Nanobody design against an aspartate/homoserine dehydrogenase NAD-binding domain

The target was a bacterial aspartate/homoserine dehydrogenase NAD-binding domain-containing protein.

Target sequence: MTEHNIAIVGLGRVGTVFLQRMLARREEGVNIVRVAQLSKTDGLKMAEEAGLPTGTIDDIVAEGSGVDVIFDLTGSPDVRQQLREKLAAAGNRHTVIAPESIARLMWTLMETGEDLPEVHAAGGY

Starting nanobody, numbered sequentially along the chain: QVQLVESGGGLVQAGDSLRLSCAASGLTSKDYVLGWFRQAPGREREFVASIDSDEDPVYGTDSVKGRFAISRDNAKNTMYLQMNSLKPEDTAVYYCAAIDPDYYDSDPKYWGQGTQVTVSS

The predicted pose of the binder on its target:
Amino acid sequence: MTEHNIAIVGLGRVGTVFLQRMLARREEGVNIVRVAQLSKTDGLKMAEEAGLPTGTIDDIVAEGSGVDVIFDLTGSPDVRQQLREKLAAAGNRHTVIAPESIARLMWTLMETGEDLPEVHAAGGY
Amino acid sequence: QVQLVESGGGLVQAGDSLRLSCAASGLTSKDYVLGWFRQAPGREREFVASIDSDEDPVYGTDSVKGRFAISRDNAKNTMYLQMNSLKPEDTAVYYCAAIDPDYYDSDPKYWGQGTQVTVSS
């Protein structure tokens, strides 16, 4: 089974639901390397209870090419810019940033029967 | 008009303790997440700790978590950062910030002016 190393930035209402599903699928080759959240949301509590590494965007970038995909679920243009700049400064040409729209496409294709919350009014980007 | 005013910075020796305070006024919601950020010379501003209205803290790194403690007095609308076992690498300008609860991990909406903490070896 191919392992996919992912990181999640933003564990608000959208990120929490996404995290819950990724945790349920860990045996299917999803490895959650680290999550980043600046306040104690339900999602961050869930990550801590599952024993996941937590931290900041800098901690995720420090993982280097050990992260295949970073899911940016914050709805923040500033977070998007920070991730781009930090990956470029680190010389990382491996790690891909997946915006919320990609996470929603994946959600549709997984046929979960559940919807991701619509929280970010301007589409996040 | 929102104001965040830091105090308690100064020059100390390695191993010392300091307690920073942030007095918040003019916030229209009790639900704002309050946080501390710091910026050392030549470095980007980095997250130190935050605390929500339920007094649940989040810390930026394990080394900070073991040495720093954030607290909040909701009656005074004041946040504190207790910094113990200070090291020269903790030298920075420390900023109080208010983080919009609708964007839990991104853009602080308001910033204080900062207070200098200098730790000599």

All structures and outcomes here are computed predictions, and none was tested experimentally.

Step 1 made V58F/Y103K, in CDR2 and CDR3 of the starting nanobody. Neither original residue had known partners, because that design could not be placed reliably on the target. What the pair did to predicted binding was weaken it. The variant could not be placed either, so no contacts explained the loss.

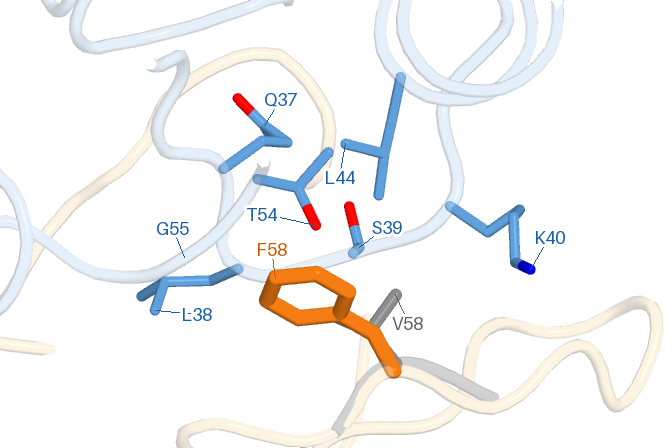
V58F near target L38, S39 and K40, with the old side chain gray, the new one orange and target residues blue. In every panel, a dashed line is a polar contact in that particular model; the text counts only contacts that most of the models share.

Step 2 tried S50Y/D56N in CDR2 with Y103L/D107H in CDR3, again at positions with no established contacts. When these were introduced into the starting design, predicted binding declined. The binding mode stayed uncertain and the cause was unclear.

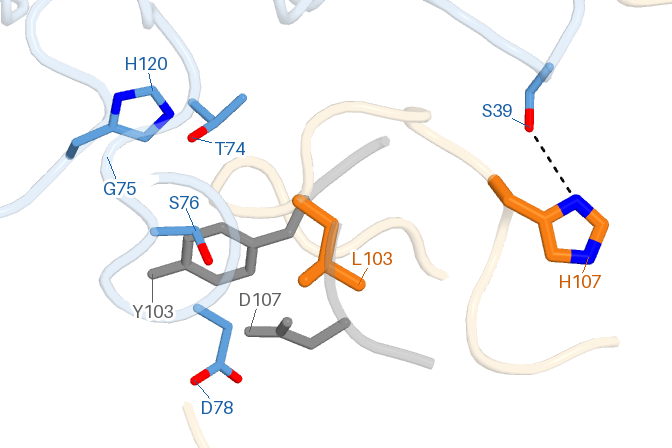
Y103L and D107H near target T74, S76, D78 and H120.

Step 3 combined S50A/D56E/Y104A, whose original residues also had no assignable partners. The variant was built from the starting design and was predicted to be the weaker binder. It had removed an aromatic CDR3 side chain, but without a dependable pose no single mutation could be blamed.

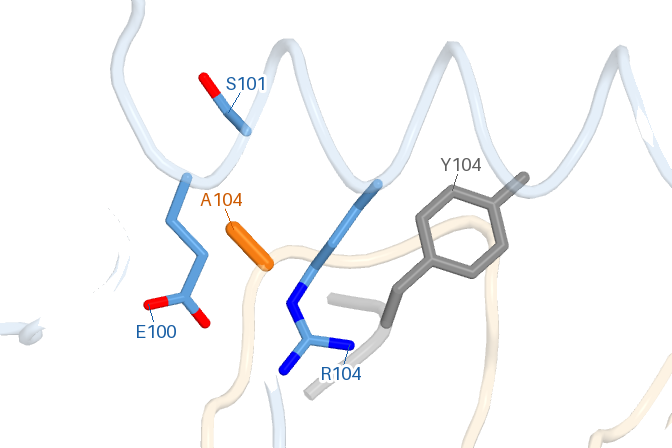
Y104A near target E100, S101 and R104, with the old binder overlaid on the new pose.

Step 4 changed four CDR3 residues with no known contacts, P101E/Y103N/D105P/D107R. The set strengthened predicted binding and became the current lead, now with a defined pose. Binder E101 rested against target T41, N103 grazed target T74 and H120, and P105 lay against target L38. Binder R107 formed a salt bridge with target D78. Replacing an acid with a base beside that aspartate plausibly helped, as might moving a proline within the loop, though neither change was isolated.

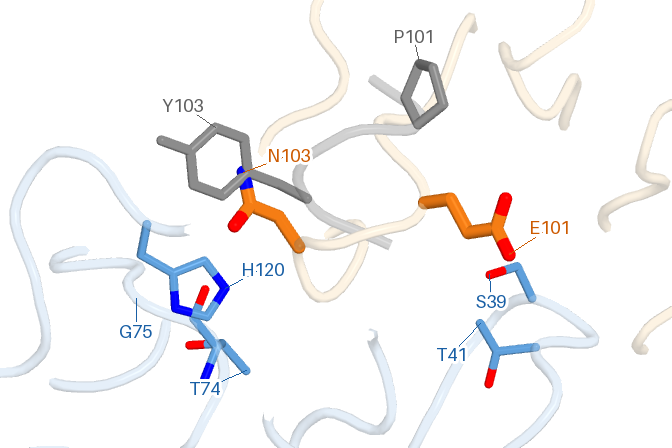
Y103N and P101E near target S39, T41, T74 and H120.

Step 5 made S50L/V58F/E101N/P105I. Binder S50 had hydrogen-bonded to the backbone of target L38, and V58 had lain along target L38, S39 and K40. Binder E101 and P105 had touched target T41 and L38, respectively. When the mutations entered the current lead, predicted binding fell sharply, and the pose became uncertain. Leucine cannot make serine's side-chain hydrogen bond, and the larger side chains may have crowded the area around target L38.

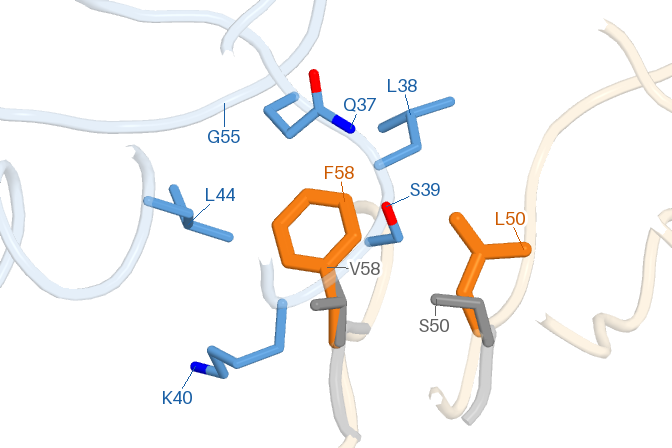
V58F and S50L near target L38, S39 and K40, with the variant overlaid on the earlier pose.

Step 6 tested D56G/D102Y. Binder D56 had touched target K40 and formed a salt bridge with K45. Binder D102 had paired with target R13 through both charge and a hydrogen bond, while its backbone bonded to target H120. Built from the current lead, this variant was predicted to be much the weaker binder. It had no reliable placement. Losing both salt bridges may have contributed, as may fitting a bulky ring at binder position 102.

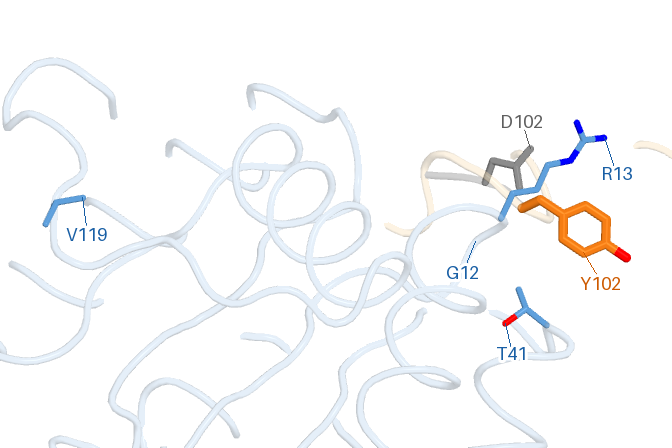
D102Y near target G12, R13, T41 and V119.

Step 7 made P57R/Y104M. Binder P57 had only brushed target K40. Binder Y104 had nestled among target V9, A36, Q37, L38, I57, T74 and V79, and hydrogen-bonded to the backbone of I57. The pair greatly weakened predicted binding, leaving no well-defined complex. Methionine lacks both the flat ring and the hydroxyl that seemed to suit this largely nonpolar pocket, although an arginine near target K40 could also have been unfavorable.

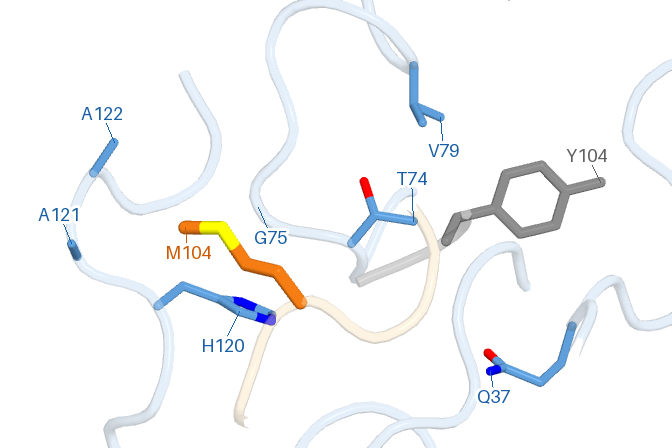
Y104M near target Q37, T74 and V79, with the variant overlaid on the earlier pose.

Step 8 tried I99W/N103D in CDR3. Binder I99 had made no consistent contact, and N103 had lightly touched target T74 and H120. When the pair was introduced, predicted binding improved greatly, and the variant became the current lead. Binder W99 reached target L38, and the backbone of D103 hydrogen-bonded to target Q37. Binder E101 traded its contact with target T41 for a backbone bond to S39, S106 met target V79, and D102 lost its hydrogen bond to the target R13 backbone. The large indole probably helped bury L38 while the loop settled against the neighboring residues, but the two mutations shared the credit.

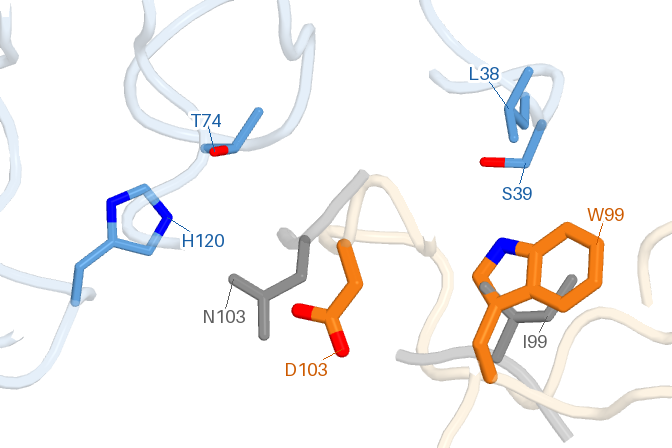
N103D and I99W near target L38, S39, T74 and H120.

Step 9 made E101K/D102N. The backbone of binder E101 had bonded to target Q37 and S39, while D102 had touched target G12 and formed a salt bridge with R13. The resulting variant was predicted to be the stronger binder and replaced the current lead. Binder K101 kept the backbone bonds and added contact with target T41, N102 stayed against target G12, and R107 lay more closely against target D78. The R13 salt bridge was gone, so it appeared dispensable here. Closer packing or reduced negative charge on the loop may have outweighed its loss.

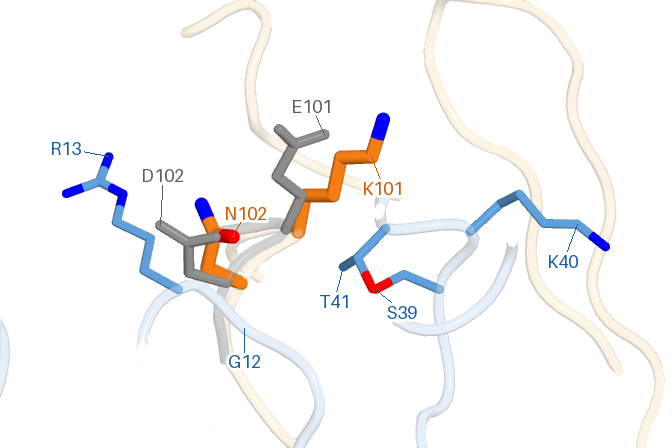
E101K and D102N near target G12, R13, S39 and T41.

Step 10 paired V33L/Y104K. Binder V33, in CDR1, had rested on target S39, and Y104 had filled the pocket lined by target V9, I57 and V79. What these mutations did to predicted binding was weaken it severely, and the model no longer settled on a pose. Burying a charged lysine among nonpolar side chains would be costly, which made Y104K the likelier cause, though V33L was not tested separately.

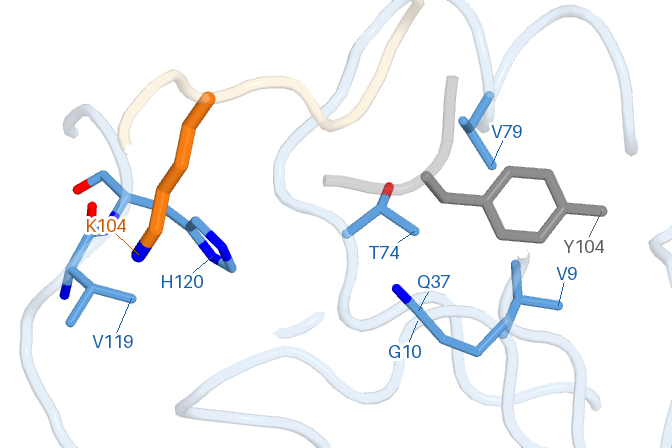
Y104K near target V9, Q37, T74 and V79, with the variant overlaid on the earlier pose.

Step 11 made Y104L/S106D. Binder Y104 had occupied the same pocket, and S106 had lain against target D78 and V79. With both mutations in the current lead, predicted binding dropped steeply. The nanobody shifted, leaving L104 just touching target R13, while D106 hydrogen-bonded to target G12, Q37 and T74. Binder R107 met target S76, but K101 lost its backbone bonds and N102 left target G12. The new polar contacts apparently could not make up for the vacated pocket, suggesting that hydrophobicity alone was not enough at binder position 104.

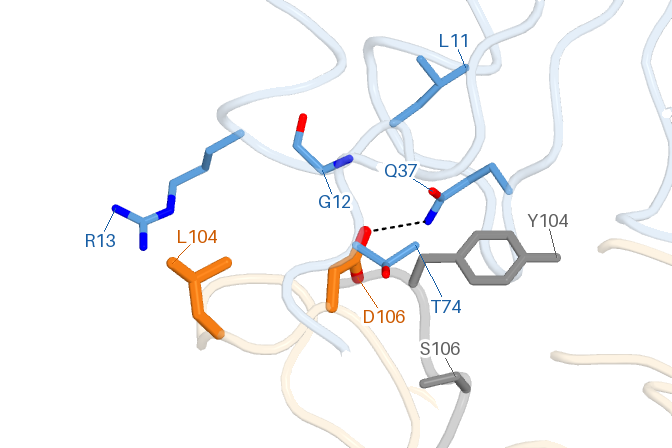
Y104L and S106D near target G12, R13, Q37 and T74, with the old binder overlaid on the new pose.

Step 12 tested N102D/S106D. Binder N102 had touched target G12, and S106 had touched target D78 and V79. This variant of the current lead was predicted to be the weaker binder. Binder D102 regained the salt bridge to target R13, and D106 hydrogen-bonded to target S76 but sat close to the like-charged D78. Binder K101 approached target K45, another like charge, and lost its bond to Q37, while Y104 lost its bond to target I57. Repulsion and a slightly displaced loop probably cost more than the new interactions returned.

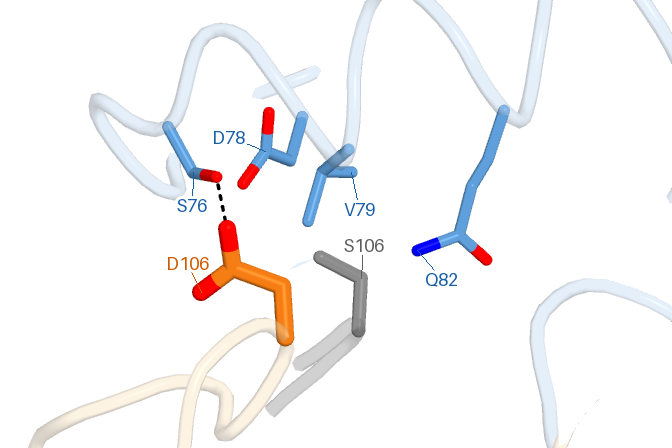
S106D near target S76, D78, V79 and Q82.

Step 13 made D52G/N102A/S106A. Binder D52, in CDR2, had skimmed target K40, N102 had touched target G12, and S106 had touched target D78 and V79. The set greatly weakened predicted binding, and no trustworthy pose remained. These modest contacts did not readily explain so large a loss. The polar side chains may also have supported the shapes of the loops.

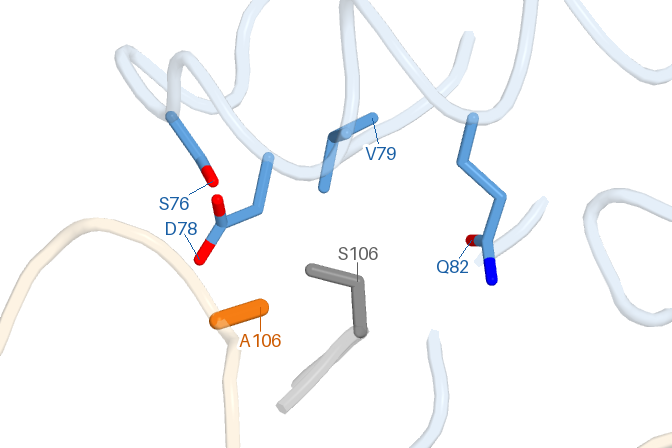
S106A near target S76, D78 and V79, with the variant overlaid on the earlier pose.

Step 14 combined P57S/V58G/W99L/N102D. Binder P57 had grazed target K40, and V58 had covered target L38, S39, K40 and L44. Binder W99 and N102 had touched target L38 and G12, respectively. When the set was introduced, predicted binding declined markedly. Binder S57 and G58 only brushed target K40, L99 still met L38, and D102 paired with R13. Binder Y59 moved against target L38 and L44, but D56 lost target K40 and K45, and K101 lost its bond to Q37. Removing the valine side chain and the rigid proline probably loosened CDR2, and the smaller residue at 99 may have added to the loss.

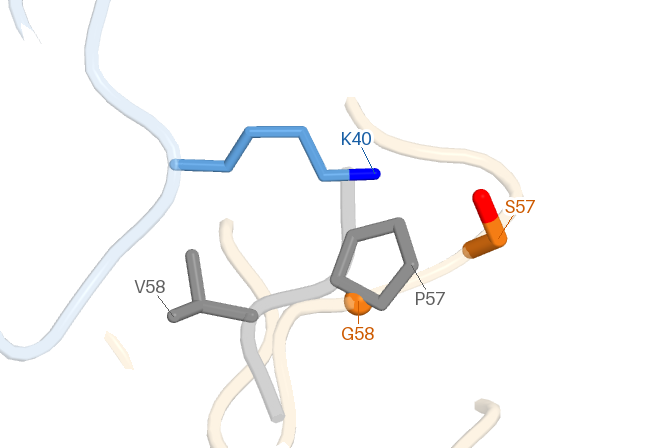
V58G and P57S near target K40, with the old binder overlaid on the new pose.

Step 15 made E55G in CDR2 with P108Y/K109G in CDR3. None of the old residues had touched the target consistently. The variant was predicted to bind more strongly than the current lead and took its place. Binder Y108 lay against target D78, while neither glycine made steady contact. Binder R107 added a backbone hydrogen bond to target D78 and contact with Q82. Binder S106 left target V79, and framework residue E44 came near the like-charged target D58. The tyrosine's added surface and a more flexible loop end may have improved the fit against the helix carrying D78.

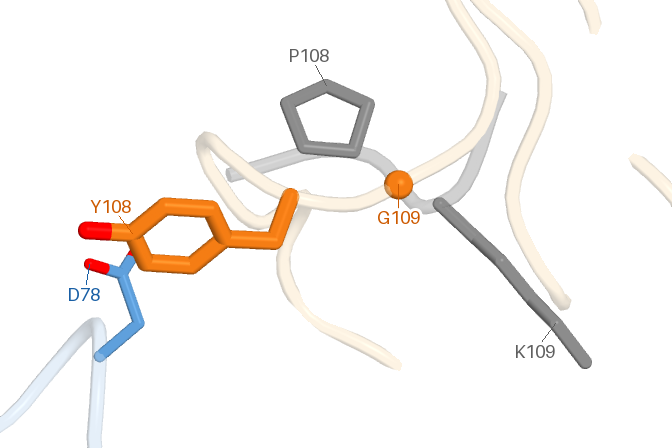
P108Y and K109G near target D78, with the old binder overlaid on the new pose.

Step 16 tried W99Y/R107F. Binder W99 had covered target L38. Binder R107 had formed salt bridges with target D78 and E85, along with its backbone bond to D78 and contact with Q82. The pair weakened predicted binding drastically and left the pose unresolved. Phenylalanine offers no charge to that acidic helix, and tyrosine may have covered L38 less fully than tryptophan.

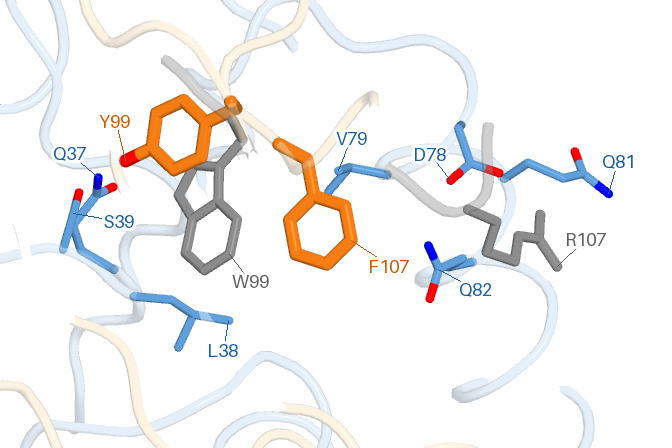
R107F and W99Y near target L38, D78 and Q82, with the variant overlaid on the earlier pose.

The best design overall came from step 15 and carried E55G/I99W/P101K/D102N/Y103D/D105P/D107R/P108Y/K109G. It had a confidently modelled interface and was predicted to bind far better than the starting nanobody.

Final sequence: QVQLVESGGGLVQAGDSLRLSCAASGLTSKDYVLGWFRQAPGREREFVASIDSDGDPVYGTDSVKGRFAISRDNAKNTMYLQMNSLKPEDTAVYYCAAWDKNDYPSRYGYWGQGTQVTVSS

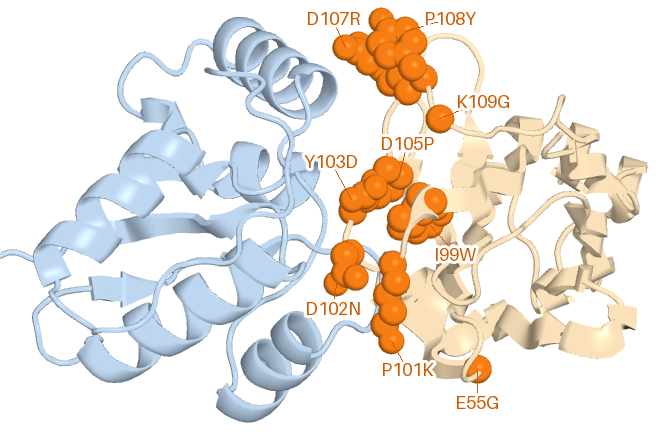
The final complex, with the target pale blue, the binder pale orange and side chains that differ from the start shown as orange spheres.

Taken together, the predictions favored an interface built around a pocket, a loop and an acidic helix, although no mutation was tested alone. The pocket formed by target V9, A36, I57, T74 and V79 suited a tyrosine at binder position 104, with its ring buried and a hydrogen bond to the I57 backbone. Every variant replacing it fared worse.

The target loop from Q37 to T41 favored nonpolar cover over L38, supplied by binder W99, P105 and V58 and by framework F37 and F47. Its polar groups were met by the small binder S50 and the backbones of K101 and D103. Nearby, binder D56 paired with target K45, and neutral N102 sufficed beside target G12 and R13. On the acidic helix, the models favored binder R107 bridging target D78 and E85, flanked by the small, uncharged S106 and aromatic Y108.

The predictions argued against replacing binder Y104, enlarging S50 or V58, cutting D56 or V58 back to glycine, removing the positive charge at 107, or placing an acid at 106 beside target D78.